Sequence changes in a minibinder against a winged helix-turn-helix regulator

Target sequence: MRNLPDSALPQVAGFFQLLAEPSRLRVLHLLREQPQCVGDLARACGSSTANISRHLAQLQHHGLVHREGRGTHVYYRIADPSVYALCDLVCGQLARQHARIAKAGASVLRP

Starting binder, 81 residues: SFSSAAELIDYYLEEIEKASPEELREVMYKAAERLNGFVSEENEIVFEEAIFLMYTVEVMEEPTEEAVEKAVEALRKARNA

Backbone model:
């Protein structure tokens, strides 16, 4: 956010808003491993194909996924893996917080 | 309600043409939701493309003419599948 003009804040906020949805985070997580079709994503998420397609359209709108054809199926893949660096930073902070809580609530475990 | 994908597609192709910029996003959302009810193994690729492209228009604050044209073309292909 350093050196970011105020006029860009809505765009930056929109990007974080994209990530503020558990269902979209789950889609991103599944796509980290390999490209997948909407049907497989829907089954893995326990969701309708329409709902997953809408998440994918939102992700593509922000440049995070690409749609590609493979034979008789369409697959979605990550276009910009930098989103995972952001997610990893957040997960790291949460893991440290949870480790502090566990340590405070129980005896310290030796490594 | 629609008795076939073809009837649904014909209805929404007309609604898309008539829609104002303010109406277009909701028209695309409804069309995508309803077309999903007709997806099958035989039409999955063509119908999923139409559904996806309609959602790409729906998520835009100001849909471009190119995005709308792509969604309409995909609907026409789905109509003929």
């Amino acid at each position: 956010m350093r050196n970011l003009p105020d006029s860009a804040l809505p765009q930056v906020a929109g990007f974080f808003q994209l990530l503020a949805e558990p269902s979209r985070l789950r889609v991103l997580h599944l796509l980290r491993e390999q490209p997948q079709c909407v049907g497989d994503l829907a089954r893995a998420c326990g969701s309708s194909t329409a709902n997953i397609s809408r998440h994918l359209a939102q992700l593509q709108h922000h440049g995070l996924v690409h749609r590609e054809g493979r034979g008789t199926h369409v697959y979605y893949r990550i276009a910009d893996p930098s989103v995972y660096a952001l997610c990893d930073l957040v997960c790291g902070q949460l893991a440290r917080q949870h480790a502090r809580i566990a340590k405070a609530g129980a005896s310290v475990l030796r490594p | 309600s629609f008795s076939s994908a073809a009837e649904l597609i014909d209805y929404y192709l007309e609604e898309i043409e008539k829609a104002s910029p303010e109406e277009l996003r909701e028209v695309m959302y409804k069309a995508a939701e309803r077309l999903n009810g007709f997806v099958s193994e035989e039409n999955e690729i063509v119908f999923e493309e139409a559904i996806f492209l309609m959602y790409t228009v729906e998520v835009m604050e100001e849909p471009t003419e190119e995005a709308v044209e792509k969604a309409v073309e995909a609907l026409r292909k789905a109509r003929n599948a």

The target is a winged helix-turn-helix transcriptional regulator from Betaproteobacteria, or possibly one domain of it. The site covers a mostly helical stretch of the target from Thr49 to His61, together with Val38, the strand residues Arg67, His73 and Tyr76, and the loop residue Thr72. The starting binder lays helix 3 across this surface, while its helix 2 contributes Tyr29 and Asn36. All structures here are predicted, and every binding outcome is inferred from them rather than measured.

Each design is made from, and compared with, the best one so far, called the reference. The starting binder is the first reference.

Design 1 carries Glu33→Ser in helix 2. Effect on affinity: essentially none expected. Glu33 only grazes target Ala50, and the shorter serine makes no lasting contact, so there seems to be little to lose here. The reference keeps Glu33.

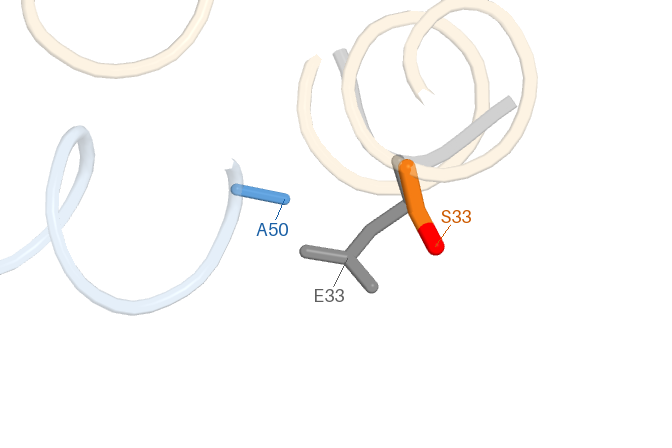
Glu33→Ser near target Ala50, with the old side chain in gray, the new one in orange and the target's residues in blue. Each close-up shows one of several predicted models, with close polar atoms joined by dashes; the discussion ignores those that don't recur across predictions.

Design 2 combines Asn36→Asp in helix 2 with Tyr55→Ile in helix 3. Predicted binding drops. In the reference, Asn36 hydrogen-bonds to target Thr49 and rests on target Ala50, while Tyr55 covers target Ala50, Ser53 and Arg54. The variant cannot be placed reliably on the target. The new charge, the missing ring or both could be responsible, and neither change is kept.

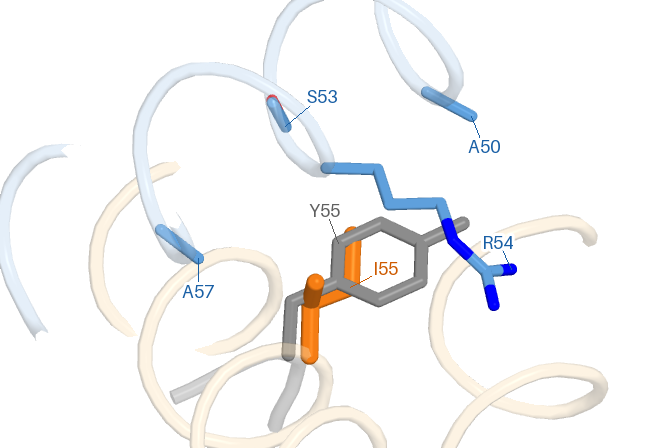
Tyr55→Ile with target Ala50, Ser53, Arg54 and Ala57.

Design 3 pairs Ile45→His in helix 3 with Met60→Val in the following loop. Modeling suggests that the binder gains a great deal of affinity. Ile45 lies against target Thr72 and His73, whereas the more polar histidine only brushes Thr72. Met60 hardly meets target His61, but the compact valine settles against it, and binder Val59 trades target His61 for Ala57. A better seating of this end of the helix is plausible, although the two changes cannot be credited separately. Design 3 becomes the reference.

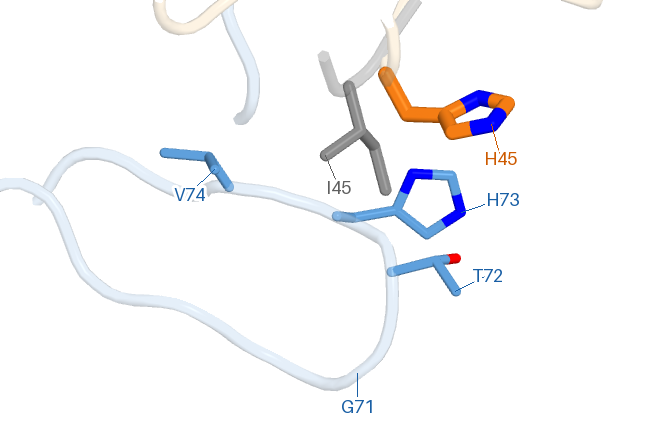
Ile45→His beside target Gly71, Thr72, His73 and Val74.

Design 4 carries Glu58→Arg in helix 3. If this change is made, the binder is expected to bind far worse. Glu58 forms a salt bridge with target Arg54, and the variant has no dependable binding arrangement. The likely cause is that an attractive pair gives way to two positive charges. Glu58 stays.

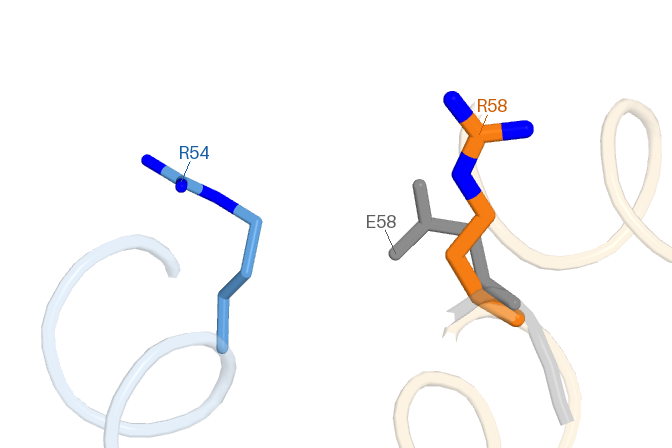
Glu58→Arg with target Arg54.

Design 5 makes Phe52→Ile and Val59→Ile, both in helix 3. In silico, the pair should lower affinity sharply. Phe52 spans the target's helix and strands, touching Leu56, Ala57, Gln60, Arg67 and Tyr76, while Val59 meets target Arg54, Ala57 and Gln58. The variant's position on the target is uncertain. Losing the broad ring is the more drastic chemical step, but this design alone cannot assign the blame. Both changes are dropped.

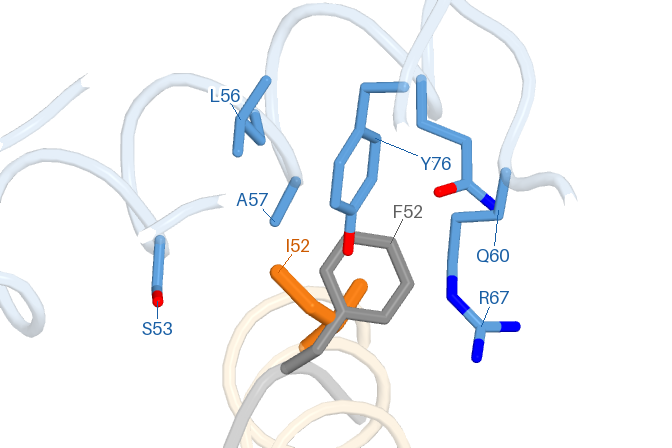
Phe52→Ile among target Leu56, Ala57, Gln60, Arg67 and Tyr76.

Design 6 carries Glu48→Trp in helix 3. By prediction, this probably leaves the binder holding the target much less tightly. In the reference, Glu48 leans on target Val38, forms a salt bridge with target Arg67 and hydrogen-bonds to target Tyr76. No trustworthy complex emerges with tryptophan, which lacks the carboxylate and may be too bulky for the space. Glu48 is retained.

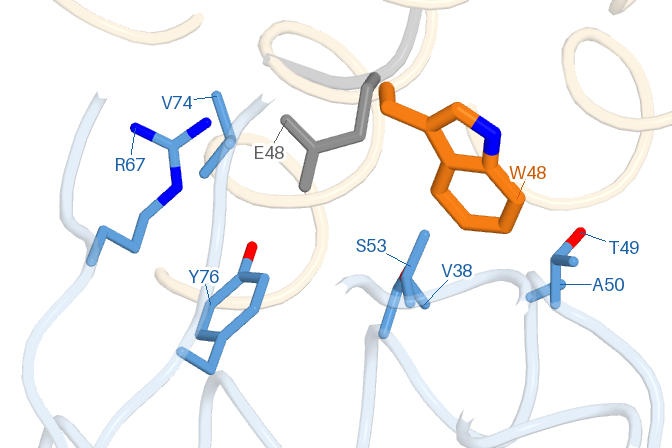
Glu48→Trp, with the variant laid onto the earlier design's pose, near target Val38, Ser53, Arg67, Val74 and Tyr76.

Design 7 combines Glu33→Ile with Glu58→Ala. Expected effect on affinity: strongly detrimental. The model finds no clear placement for the variant. Glu33 has only a glancing contact with target Ala50, whereas alanine at 58 cannot form the salt bridge to target Arg54. Designs 1 and 4 make the lost bridge the likelier cause, though a cost from Ile33 is not excluded. The reference is unchanged.

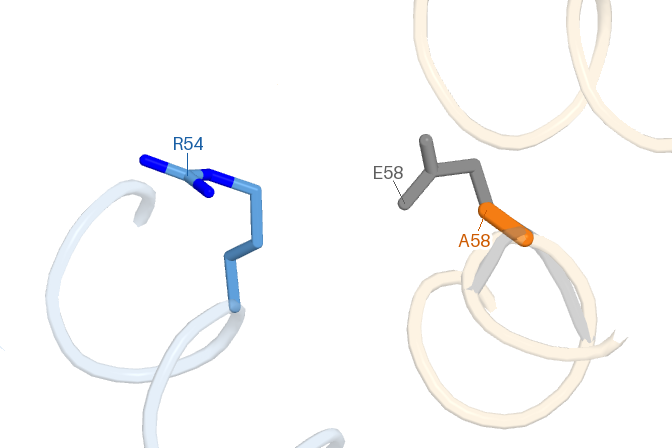
Glu58→Ala with target Arg54.

Design 8 carries Val60→Tyr in the loop after helix 3. Given this change, computed binding drops steeply. Val60 sits against target His61, and with tyrosine the bound arrangement becomes uncertain. A large aromatic side chain may not fit where the short, branched one does. Val60 stays.

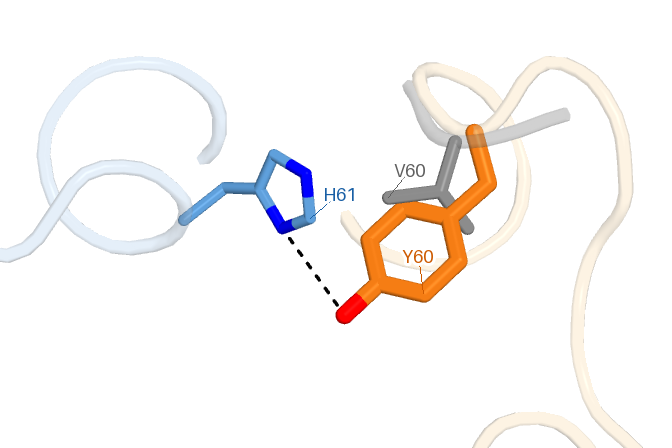
Val60→Tyr beside target His61.

Design 9 carries Tyr55→Phe. Modeling suggests that the binder gains affinity. Phenylalanine covers the same target residues as tyrosine, namely Ala50, Ser53 and Arg54. Elsewhere, binder Glu44 picks up contact with target Val38 and a hydrogen bond to the backbone of target Gly39. The ring appears sufficient for this patch, and removing the hydroxyl may spare the cost of partly burying a polar group. Design 9 becomes the reference.

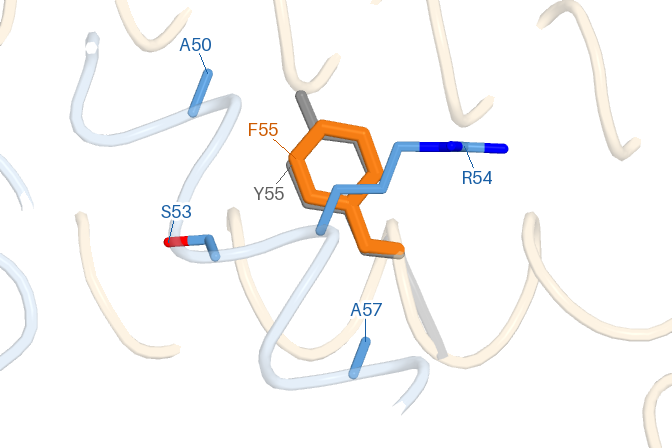
Tyr55→Phe with target Ala50, Ser53, Arg54 and Ala57.

Design 10 carries Tyr29→Glu in helix 2. If this change is made, the binder is predicted to bind about equally well. Tyr29 rests against target Arg54, while glutamate forms no persistent contact despite its complementary charge. This ring therefore looks dispensable, but with no gain from the change the reference keeps it.

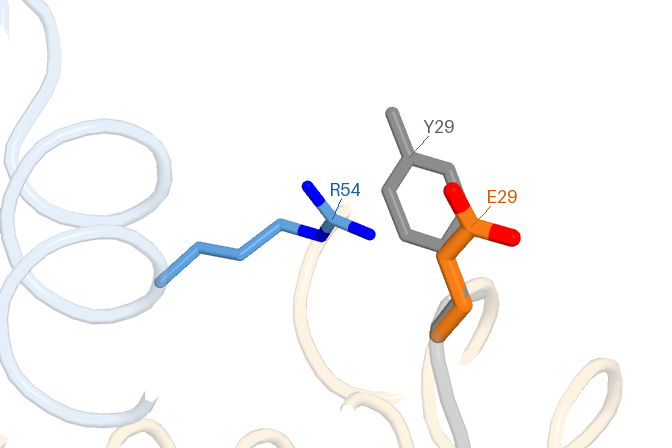
Tyr29→Glu near target Arg54.

Design 11 carries Asn36→Tyr. In silico, this should lower affinity greatly. Asn36 hydrogen-bonds to target Thr49 and to the backbone of target Ala50. Tyrosine lies against target Thr49, Ala50 and Ser53 but makes neither bond. Other contacts shift too: binder Glu41 loses a salt bridge to target Arg43, binder Glu44 leaves target Val38 and Gly39 for His73, and binder Glu49 gains a salt bridge to target Arg67. Broader packing apparently cannot replace a small, well-placed amide. Asn36 stays.

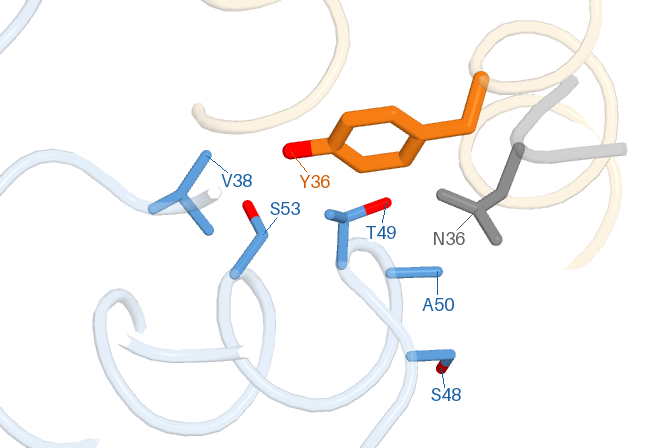
Asn36→Tyr with target Val38, Ser48, Thr49, Ala50 and Ser53.

Design 12 makes Phe52→Ile on its own. The modeled binder probably holds the target far less tightly. Isoleucine keeps contact with target Tyr76 and reaches target Val38 and Val74, but gives up target Leu56, Ala57, Gln60 and Arg67. Binder Glu48 also loses its salt bridge to target Arg67. The smaller, branched side chain seems unable to span the site as the ring does, which could be enough to account for design 5. Phe52 is retained.

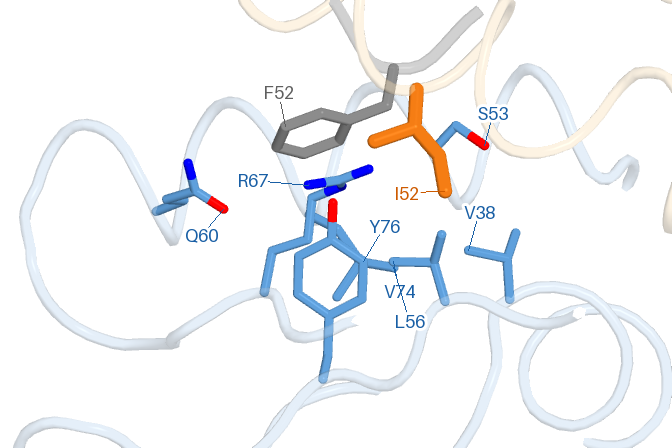
Phe52→Ile among target Val38, Leu56, Gln60, Arg67, Val74 and Tyr76.

Design 13 carries Phe55→Val. Predicted effect on affinity: strongly detrimental. Phe55 lies over target Ala50, Ser53 and Arg54, and the valine variant has no well-defined place on the target. Since both tyrosine and phenylalanine cover this patch, it seems to need the reach and flat face of a ring, beyond simple hydrophobicity. The change is dropped.

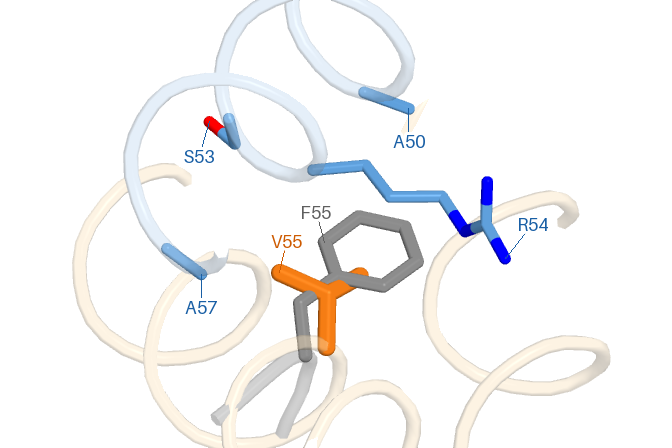
Phe55→Val with target Ala50, Ser53, Arg54 and Ala57.

Design 14 pairs Glu41→Met, in the loop before helix 3, with His45→Arg. Given these changes, predicted binding drops sharply. Methionine loses the salt bridge of Glu41 to target Arg43 and finds no stable partner. Arginine touches target Thr72, as His45 does in the reference, and adds a hydrogen bond to the backbone of target Gly71. Binder Glu49 pairs with target Arg67, while binder Glu44 loses target Val38 and Gly39. A more positive binder may suit this arginine-rich surface poorly, but the two effects are not separated. Neither change is kept.

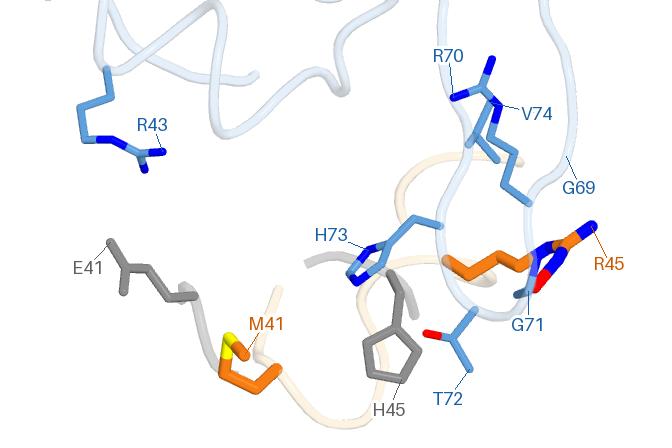
His45→Arg and Glu41→Met with target Arg43 and the target stretch from Gly69 to Val74.

Design 15 carries Val39→Ile in the loop after helix 2. Modeling suggests that affinity rises. Valine only skims target Thr49, and isoleucine, larger by one carbon, fits against it. Binder Glu49 gains a salt bridge to target Arg67, while binder Asn36, Glu41 and Glu44 lose their links to target Thr49, Arg43 and Val38, respectively. Filling a small gap plausibly helps to outweigh those losses. Design 15 becomes the reference.

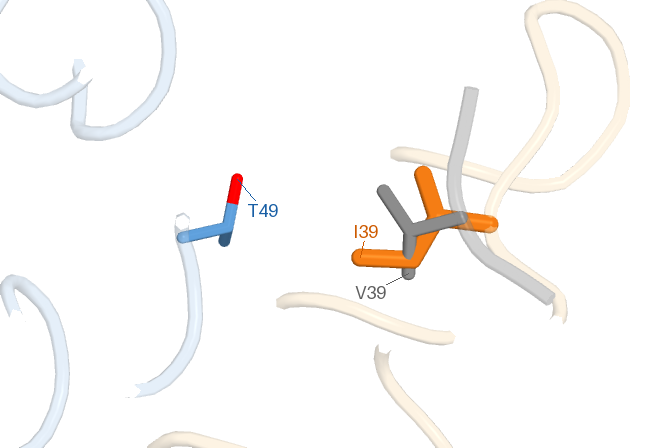
Val39→Ile beside target Thr49.

Design 16 combines Glu33→Asp with Ile39→Glu. If both are made, the binder is expected to bind worse. Aspartate grazes target Ala50 just as Glu33 does, but Glu39 keeps only a faint contact with target Thr49. Binder Asn36 regains its hydrogen bond to that threonine. The lost nonpolar packing at 39 is the more visible explanation, although it is not tested alone. The reference stands.

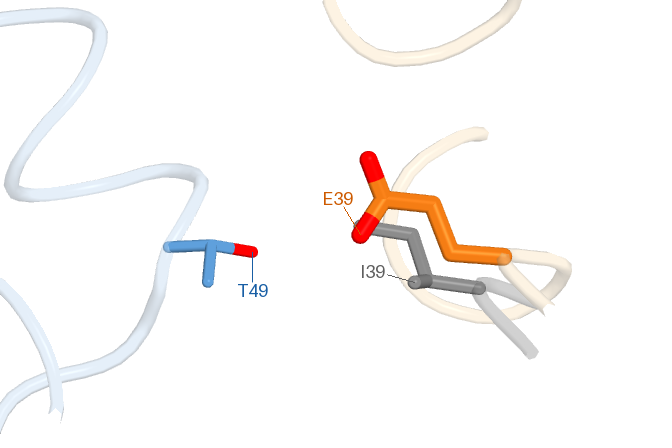
Ile39→Glu beside target Thr49.

Design 17 carries Ile51→Val in helix 3. In silico, this should lower affinity substantially. Ile51 lightly touches target Ala50 and Ser53, and valine brushes only Ser53. Binder Ile39 comes away from target Thr49, even as binder Asn36 and Glu48 recover polar contacts. These small shifts do not readily explain so large a loss. Ile51 stays.

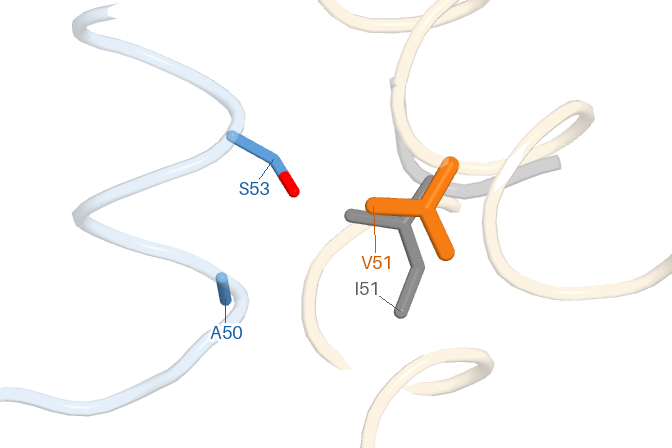
Ile51→Val near target Ala50 and Ser53.

Design 18 carries Asn36→Ile. According to the model, this probably leaves the binder much less tightly bound. Asn36 rests on target Ala50 and hydrogen-bonds to its backbone, and the variant yields no reliable complex. Isoleucine is similar in size, but its side chain cannot hydrogen-bond. Together with design 11, this points to the amide as the useful feature. The change is dropped.

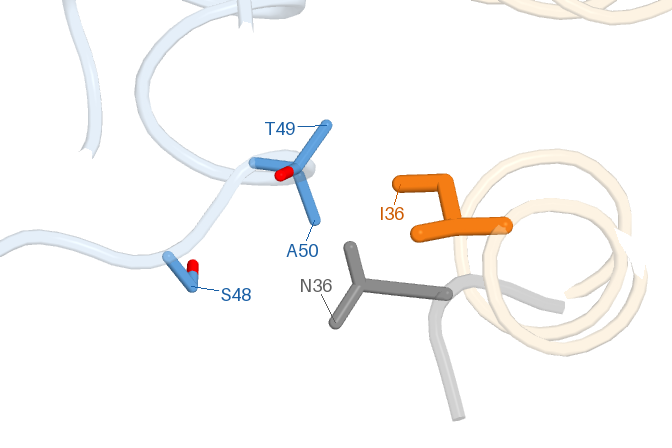
Asn36→Ile with target Ser48, Thr49 and Ala50.

Design 19 makes Val59→Ile on its own. Effect on affinity: little or none expected. Val59 contacts target Ala57 and Gln58, and isoleucine extends this to target Arg54 and His61. Binder Asn36 also gains a hydrogen bond to the backbone of target Thr49. The added contacts bring no clear benefit, and the tolerance here supports Phe52→Ile as the main cause in design 5. The reference keeps Val59.

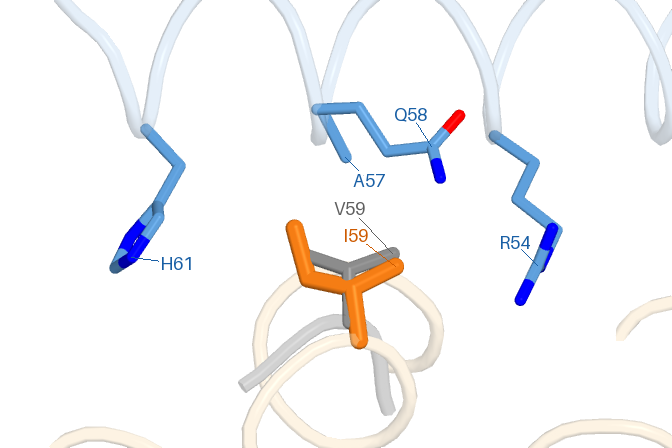
Val59→Ile among target Arg54, Ala57, Gln58 and His61.

The best design overall is design 15, which carries Val39→Ile, Ile45→His, Tyr55→Phe and Met60→Val. It is predicted to bind far better than the starting binder, and its interface is modeled with confidence.

Final binder: SFSSAAELIDYYLEEIEKASPEELREVMYKAAERLNGFISEENEHVFEEAIFLMFTVEVVEEPTEEAVEKAVEALRKARNA

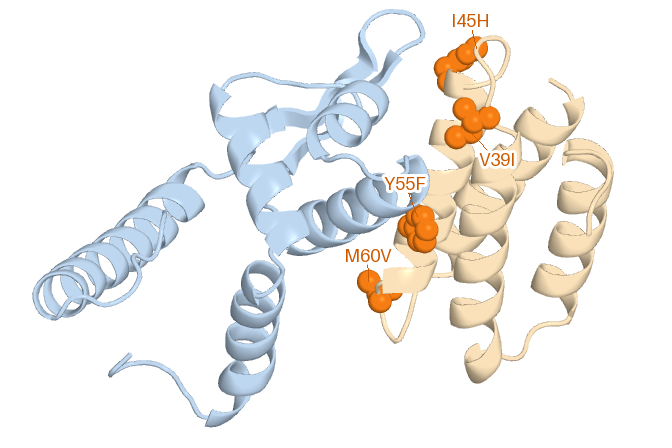
The whole final complex, with the target in pale blue, the binder in pale orange and the side chains that differ from the start as orange spheres.

The predictions favor an interface built on two aromatic residues in binder helix 3. Phe52 reaches from target Leu56, Ala57 and Gln60 across to target Arg67 and Tyr76. Position 55 covers target Ala50, Ser53 and Arg54, where phenylalanine fares better than tyrosine. Around these rings, the predictions favor specific polar partners: an acid at 58 for target Arg54, asparagine at 36 for the backbone of target Ala50, and glutamate over tryptophan at 48, beside target Val38. Binder Glu49 pairs with target Arg67 in the final model, though that position is never varied.

Toward the edges, the models prefer modest, branched nonpolar side chains, with Ile39 against target Thr49, Val60 against target His61, and either valine or isoleucine at 59. His45 and Val60 improve on the starting residues as a pair, and their separate shares are unknown. Ile51 is worth keeping despite its slight contact, whereas glutamate at 29 and serine at 33 make little predicted difference.

The predictions argue against replacing either central ring with a branched aliphatic side chain, giving up the amide at 36, reversing the charge at 58, shortening Ile51, or putting a large aromatic at 48 or 60. On the weaker evidence of paired changes, they also disfavor alanine at 58, glutamate at 39, and methionine at 41 combined with arginine at 45.